# A minibinder against an Araneoidea GOLD domain protein

A tryptophan on one of the target's strands marks this site, which also offers other aromatic and aliphatic side chains and several glutamates. The target is a GOLD domain-containing protein from Araneoidea, and the sequence shown may be just one domain of it. Every structure and outcome here is computed, and none comes from a laboratory measurement.

Target sequence: MGIFTSLLLLQINWAGTVPERYFMTKDVEKFAKLNGVKKVVVPRQASFDVPVEVKRPGLVLEWEYEVTCYDIGFKVLFEEKGPNGTETEELIPMHKFETEYEPLRGSMICERQGNYIIVFDNTYSWFNSKEVHYRTCLGSPKENPSILP

Starting binder, 64 residues: MLKKLAKMLLKGGEPESARIEKNANGKLLFIMIVQNKEKRVLFIFRIEDGKLFYIFEQEKAVKQ

Here is the predicted structure of the unmutated complex.
């Protein structure tokens, strides 16, 4: 509780604002029919990786996805080739939003160049495969978040 | 105050939850869900040197 109070006095850096982009709603046209939307079936107890190479720091990774039924886990990993081989880091821990017939959409700031991996995680599902429709893009670069003076 | 932060993050926003979590790399993340009449948004900030750095958001529409 005290740590939250201290953090609320800190500067929030919005320098990496997400570029506006088109988002489809079910009321206008089915997301699955939009240009660039891919389909994958993620089997029960499995996951599916969507790698995105980021060639310079500060690009904004954007995504939209929906699951045709039930739900799907979402996390983001980062891979970077180091002197001792490929290193993998968990940037965004796994979470689930319930899908209610509309695509989820989001973005993150890619502070480092490297391989960003969006993971559609179905490892928790004992019985159900999940059909995921998704689209990603890299947006206009923003400077890295500033460190408070 | 979480309510003040929620309104800065999302117009008309009210906090739904907030927590600190350590990722697999030992870095601290501040994770907050904020909701208004139109959408529910998951925000993630990294915590470094006592500062919050915005890194991630994911939203879905709230339909009634």
């Amino acid at each position: 509780m005290g740590i939250f109070t201290s953090l609320l006095l800190l500067q929030i850096n919005w320098a990496g604002t997400v570029p506006e982009r088109y988002f489809m709603t079910k009321d206008v046209e089915k997301f699955a029919k939009l240009n660039g939307v891919k389909k994958v079936v993620v089997p029960r107890q499995a996951s599916f990786d969507v790698p995105v190479e980021v060639k310079r720091p500060g690009l904004v990774l954007e995504w939209e996805y929906e699951v045709t039924c039930y739900d799907i886990g979402f996390k983001v990993l980062f891979e970077e080739k180091g002197p001792n081989g490929t290193e993998t880091e968990e940037l965004i821990p796994m979470h689930k939003f319930e899908t209610e017939y509309e695509p989820l959409r989001g973005s993150m700031i890619c502070e480092r160049q490297g391989n960003y991996i969006i993971v559609f995680d179905n490892t928790y599902s004992w019985f159900n495969s999940k059909e995921v429709h998704y689209r990603t893009c890299l947006g206009s670069p923003k400077e890295n978040p500033s460190i408070l003076p | 105050m979480l309510k003040k932060l929620a309104k800065m993050l999302l117009k008309g926003g009210e906090p739904e939850s907030a927590r600190i979590e350590k990722n697999a790399n030992g870095k601290l993340l501040f994770i907050m869900i904020v909701q208004n009449k139109e959408k529910r948004v998951l925000f993630i900030f990294r915590i470094e040197d006592g500062k919050l750095f915005y890194i991630f958001e994911q939203e879905k529409a709230v339909k009634q």

In the starting model, the binder's fourth strand pairs with the target strand that carries Arg105, Ser107 and Ile109. Each round makes a swap in the best design so far, the incumbent, and is judged against it.

## 1. Glutamine in place of Leu42

With glutamine in place of the binder's Leu42, the design ranks far lower. The leucine, on the third strand, rests against the target's His95 and Phe97, whereas the variant cannot be placed on the target with confidence. A polar amide is probably a poor substitute for hydrocarbon against these rings.

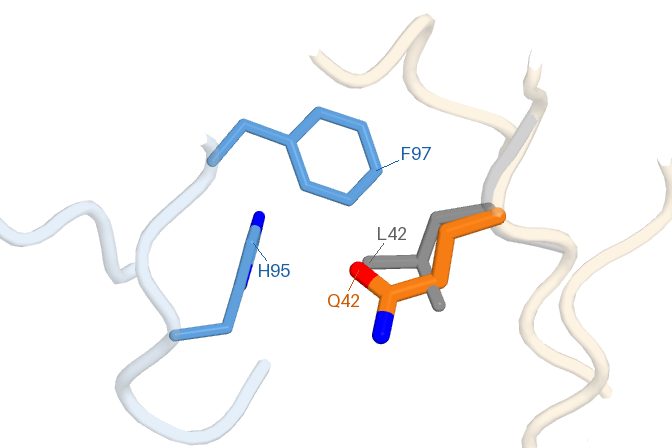
Glutamine in place of Leu42 by the target's His95 and Phe97, with the old side chain gray, the new one orange and target residues blue. Each close-up shows one of several predicted models, with close polar atoms joined by dashes; the text follows the consensus of the predictions, so the two can differ.

## 2. Isoleucine in place of Leu29

Isoleucine in place of Leu29, on the binder's second strand, is expected to reduce affinity. Both side chains lie against the target's Pro93, but the binder settles differently. Isoleucine branches closer to the backbone, which may spoil the fit even though it is similarly hydrophobic.

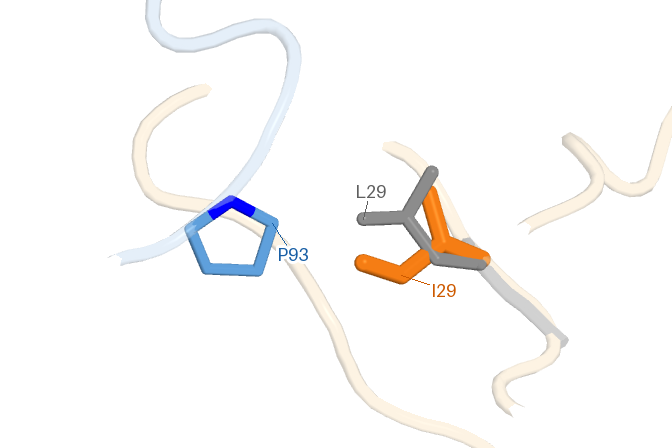
Isoleucine in place of Leu29, beside the target's Pro93.

## 3. Tyrosine in place of Phe53

Tyrosine in place of the binder's Phe53 leaves predicted binding about the same. The pose moves, but neither ring at this fourth-strand position keeps a steady hold on the target, so the added hydroxyl apparently has little to act on.

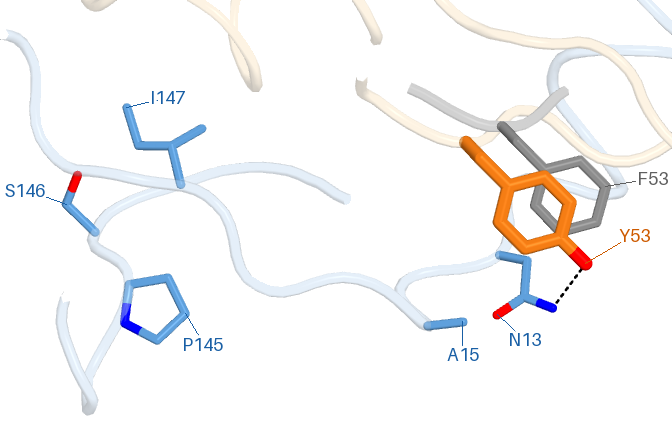
Tyrosine in place of Phe53, with the target's Asn13, Ala15, Pro145, Ser146 and Ile147.

## 4. Glutamate in place of Phe56

For glutamate in place of the binder's Phe56, the predicted effect is strongly negative. The phenylalanine reaches from the fourth strand into a pocket formed by the target's Trp63, Phe74, Ile92, His95 and Met108. With glutamate, no reliable pose emerges. The likely reasons are the loss of the ring's packing and the cost of burying a charge among mostly nonpolar groups.

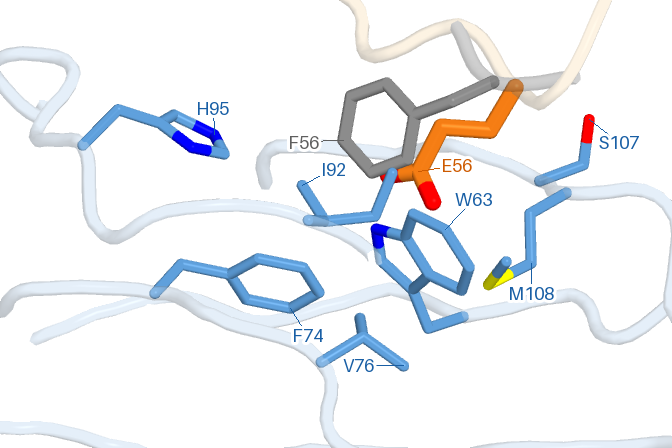
Glutamate in place of Phe56, among the target's Trp63, Phe74, Ile92, His95 and Met108.

## 5. Tyrosine in place of Ala61

The design with tyrosine in place of Ala61 ranks level with the incumbent. Either residue in this binder loop only grazes the target's Glu102, so the larger side chain seems to add no useful packing.

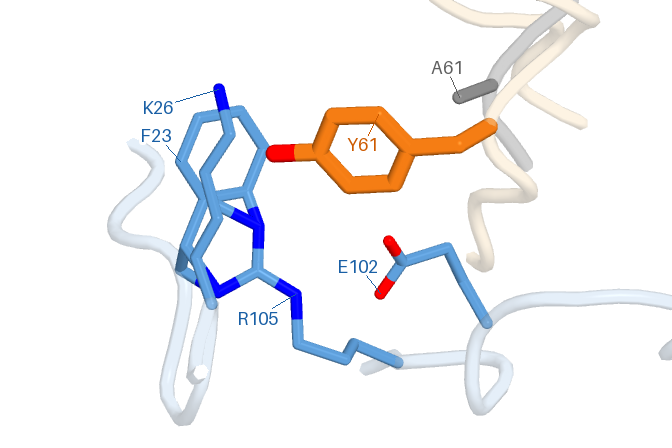
Tyrosine in place of Ala61, with the target's Phe23, Lys26, Glu102 and Arg105.

## 6. Lysine in place of Ile20

Lysine in place of Ile20, on the binder's first strand, makes little difference to predicted affinity. The isoleucine leans on the target's Ile3, while the lysine finds no lasting partner and the pose changes. That hydrophobic contact appears to be dispensable.

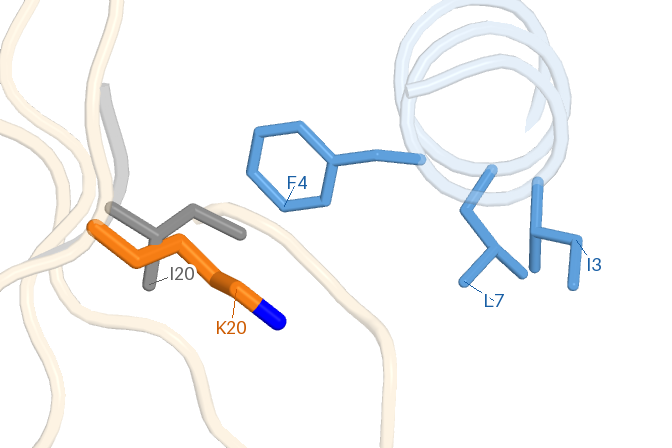
Lysine in place of Ile20, near the target's Ile3, Phe4 and Leu7.

## 7. Lysine in place of Glu57

With lysine in place of the binder's Glu57, the design is predicted to bind more tightly and becomes the incumbent. Before and after, this fourth-strand residue makes a backbone-to-backbone hydrogen bond with the target's Ser107, though the binder repositions. The contacts do not explain the gain. One possibility is that reversing the charge suits a site rich in glutamates, although the lysine forms no salt bridge with the target.

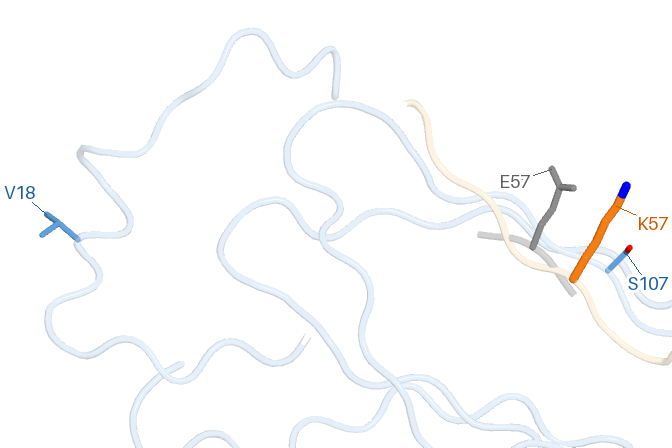
Lysine in place of Glu57, with the target's Val18 and Ser107.

## 8. Glutamine in place of Met1

Glutamine in place of the binder's Met1 has a neutral predicted effect. Neither residue at the start of the chain touches the target consistently.

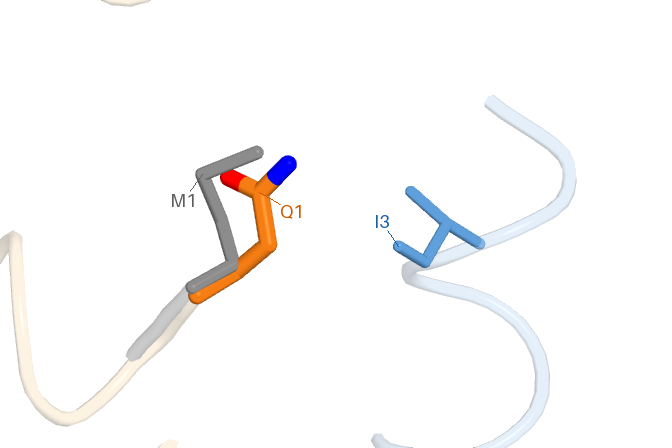
Glutamine in place of Met1, with the target's Ile3.

## 9. Valine in place of Phe56

Valine in place of the binder's Phe56 makes a much poorer predicted binder. The ring's packing against the target's Trp63, Phe74, Ile92, His95 and Met108 gives way to a complex with no dependable arrangement. Valine is nonpolar but probably too short to fill the pocket, which suggests that hydrophobicity alone is not enough.

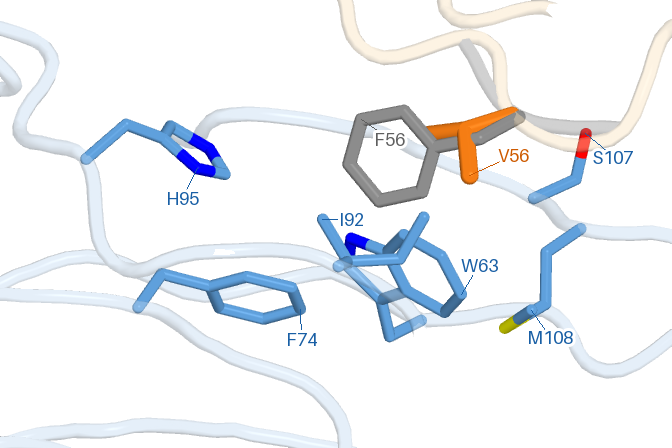
Valine in place of Phe56, surrounded by the target's Trp63, Phe74, Ile92, His95 and Met108.

## 10. Phenylalanine in place of Tyr54

The variant with phenylalanine in place of the binder's Tyr54 is predicted to bind more weakly. In the incumbent, this fourth-strand tyrosine sits against the target's Ile109. Phenylalanine keeps that contact and adds the target's Trp14, while the binder's Ile55 picks up the target's Ile92. This extra packing leaves the decline unexplained. The hydroxyl may help by keeping a polar edge toward water, since it makes no evident hydrogen bond to the target.

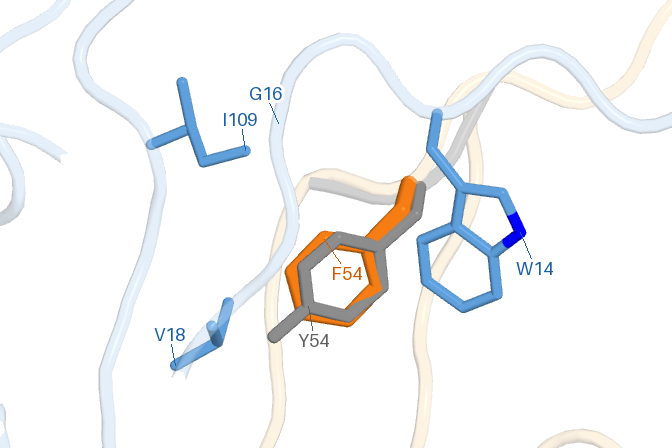
Phenylalanine in place of Tyr54, with the target's Trp14, Gly16, Val18 and Ile109.

## 11. Tyrosine in place of Phe53

Tyrosine in place of the binder's Phe53, now alongside Lys57, ranks about even with the incumbent. As in round 3, the pose shifts and neither ring has a regular partner on the target.

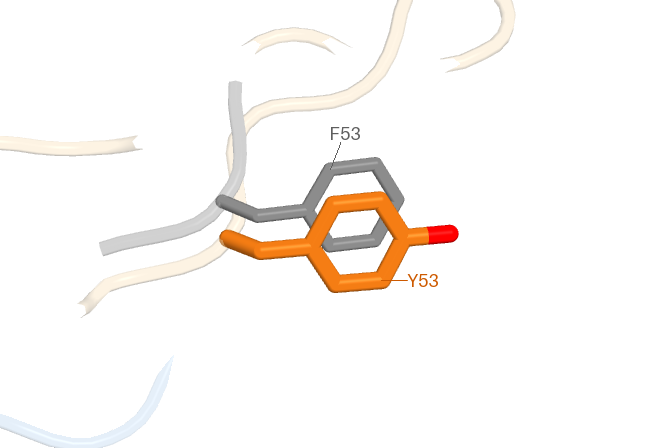
Tyrosine in place of Phe53, with no target residue near enough to draw.

## 12. Leucine in place of Phe56

Leucine in place of the binder's Phe56 is expected to reduce affinity sharply. It still meets the target's Trp63, Ile92 and Met108, but misses Phe74 and His95, and the binder's Glu59 stops packing against the target's Arg105. Elsewhere, the binder's Arg40 reaches the target's Phe97, and the backbones of binder residues Leu52 and Tyr54 hydrogen-bond to that of the target's Asn13. These additions seem unable to make up for a pocket that lacks the broad, flat ring.

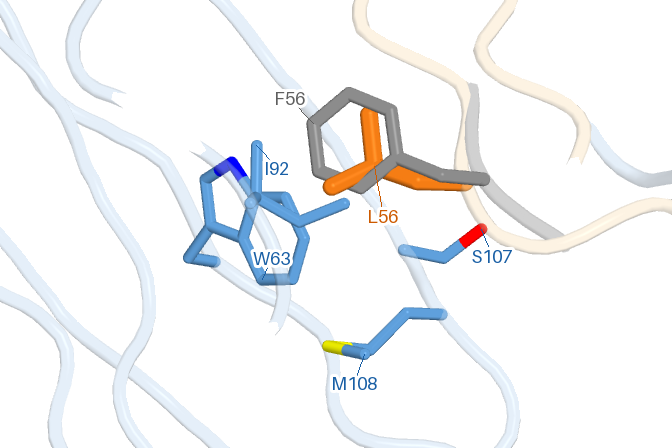
Leucine in place of Phe56, with the target's Trp63, Ile92, Ser107 and Met108.

## 13. Leucine in place of Lys60

For leucine in place of the binder's Lys60, the predicted effect is positive, and this design takes over as the incumbent, with Lys57 retained. The lysine, in the loop after the fourth strand, lies against the target's Glu98 and Leu104 and hydrogen-bonds to the Glu98 backbone. Leucine instead settles on the target's Phe97, a natural partner for a nonpolar side chain.

The pose adjusts as well. The binder's Gln58 and Glu59 gain hydrogen bonds to the backbone of the target's Arg105, and Glu59 now touches the target's Leu104. In exchange, the binder's Leu42 leaves the target's Phe97, its Phe56 leaves His95, and its Gln58 loses a hydrogen bond to Tyr65. The gain may come from the leucine's own packing, the new hydrogen bonds, or both.

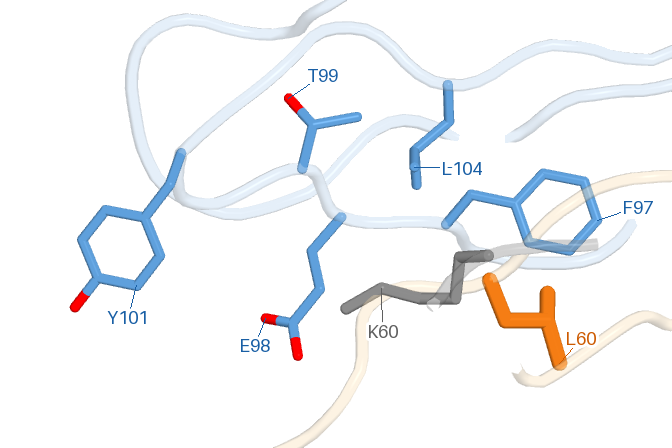
Leucine in place of Lys60, with the target's Phe97, Glu98, Thr99, Tyr101 and Leu104.

## 14. Tyrosine in place of Phe56

With tyrosine in place of the binder's Phe56, the design falls far lower in the ranking. Both rings contact the target's Trp63, Phe74, Ile92 and Met108, but the pose changes and the binder's Arg46 no longer packs against the target's Glu111. So small a change in contacts hardly accounts for the drop. The hydroxyl may crowd the pocket or be buried without a hydrogen-bonding partner.

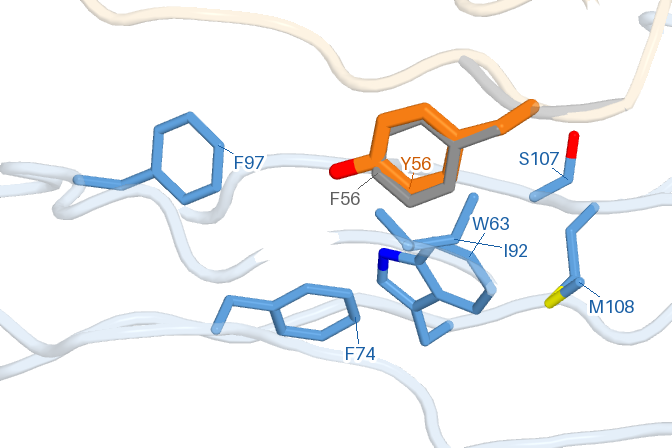
Tyrosine in place of Phe56, among the target's Trp63, Phe74, Ile92, Phe97 and Met108.

## 15. Glutamine in place of Met1

Glutamine in place of the binder's Met1, this time with both Lys57 and Leu60 present, leaves expected affinity essentially unchanged. Again, neither residue engages the target in a sustained way.

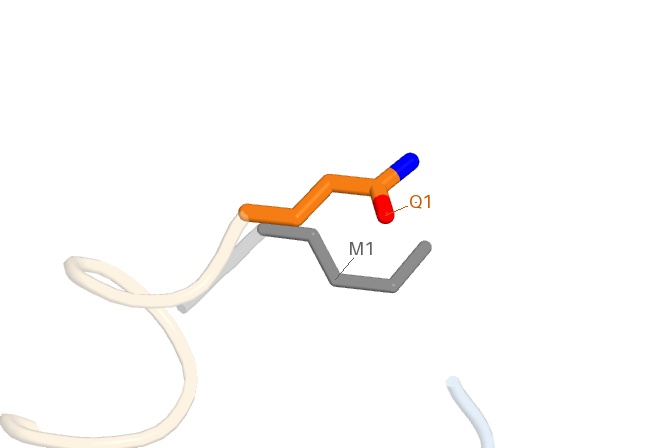
Glutamine in place of Met1, with no target residue within drawing range.

## 16. Tyrosine in place of Phe53

Tyrosine in place of the binder's Phe53 gives a predicted binder comparable to the incumbent. The phenylalanine has no stable target contact, and in a shifted pose the tyrosine merely brushes the target's Ile147, apparently too lightly to matter.

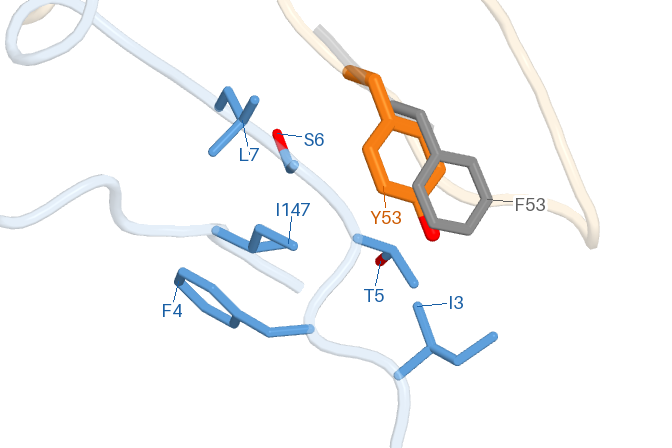
Tyrosine in place of Phe53, with the target's Ile3 through Leu7 and Ile147.

## The resulting design

The best design overall comes from round 13 and carries lysine in place of Glu57 and leucine in place of Lys60. It ranks far higher than the start, and its interface is predicted with confidence.

Final sequence: MLKKLAKMLLKGGEPESARIEKNANGKLLFIMIVQNKEKRVLFIFRIEDGKLFYIFKQELAVKQ

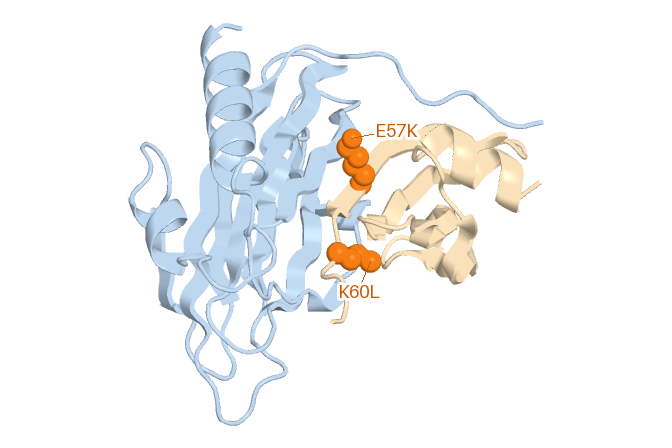
The whole final complex, with the target pale blue, the binder pale orange and the changed side chains, Lys57 and Leu60, as orange spheres.

## What this target wants from a binder

The predictions favor phenylalanine at binder position 56 above all, filling the pocket of the target's Trp63, Phe74, Ile92 and Met108. Charged, smaller and hydroxyl-bearing replacements all fare much worse. Around it, the modelled interface rests on backbone pairing of binder residues 55, 57 and 59 with the target's Ile109, Ser107 and Arg105. It also includes salt bridges from the binder's Arg46 and Glu59 to the target's Glu111 and Arg105, respectively, though no round swaps those residues.

The predictions also favor leucines at binder positions 29, 42 and 60, facing the target's Pro93, His95 and Phe97 in that order, along with tyrosine at 54 and lysine over glutamate at 57. They argue against isoleucine at 29, polar glutamine at 42 and removal of the hydroxyl at 54. Binder positions 1, 20, 53 and 61 tolerate the swaps tried, with no predicted benefit.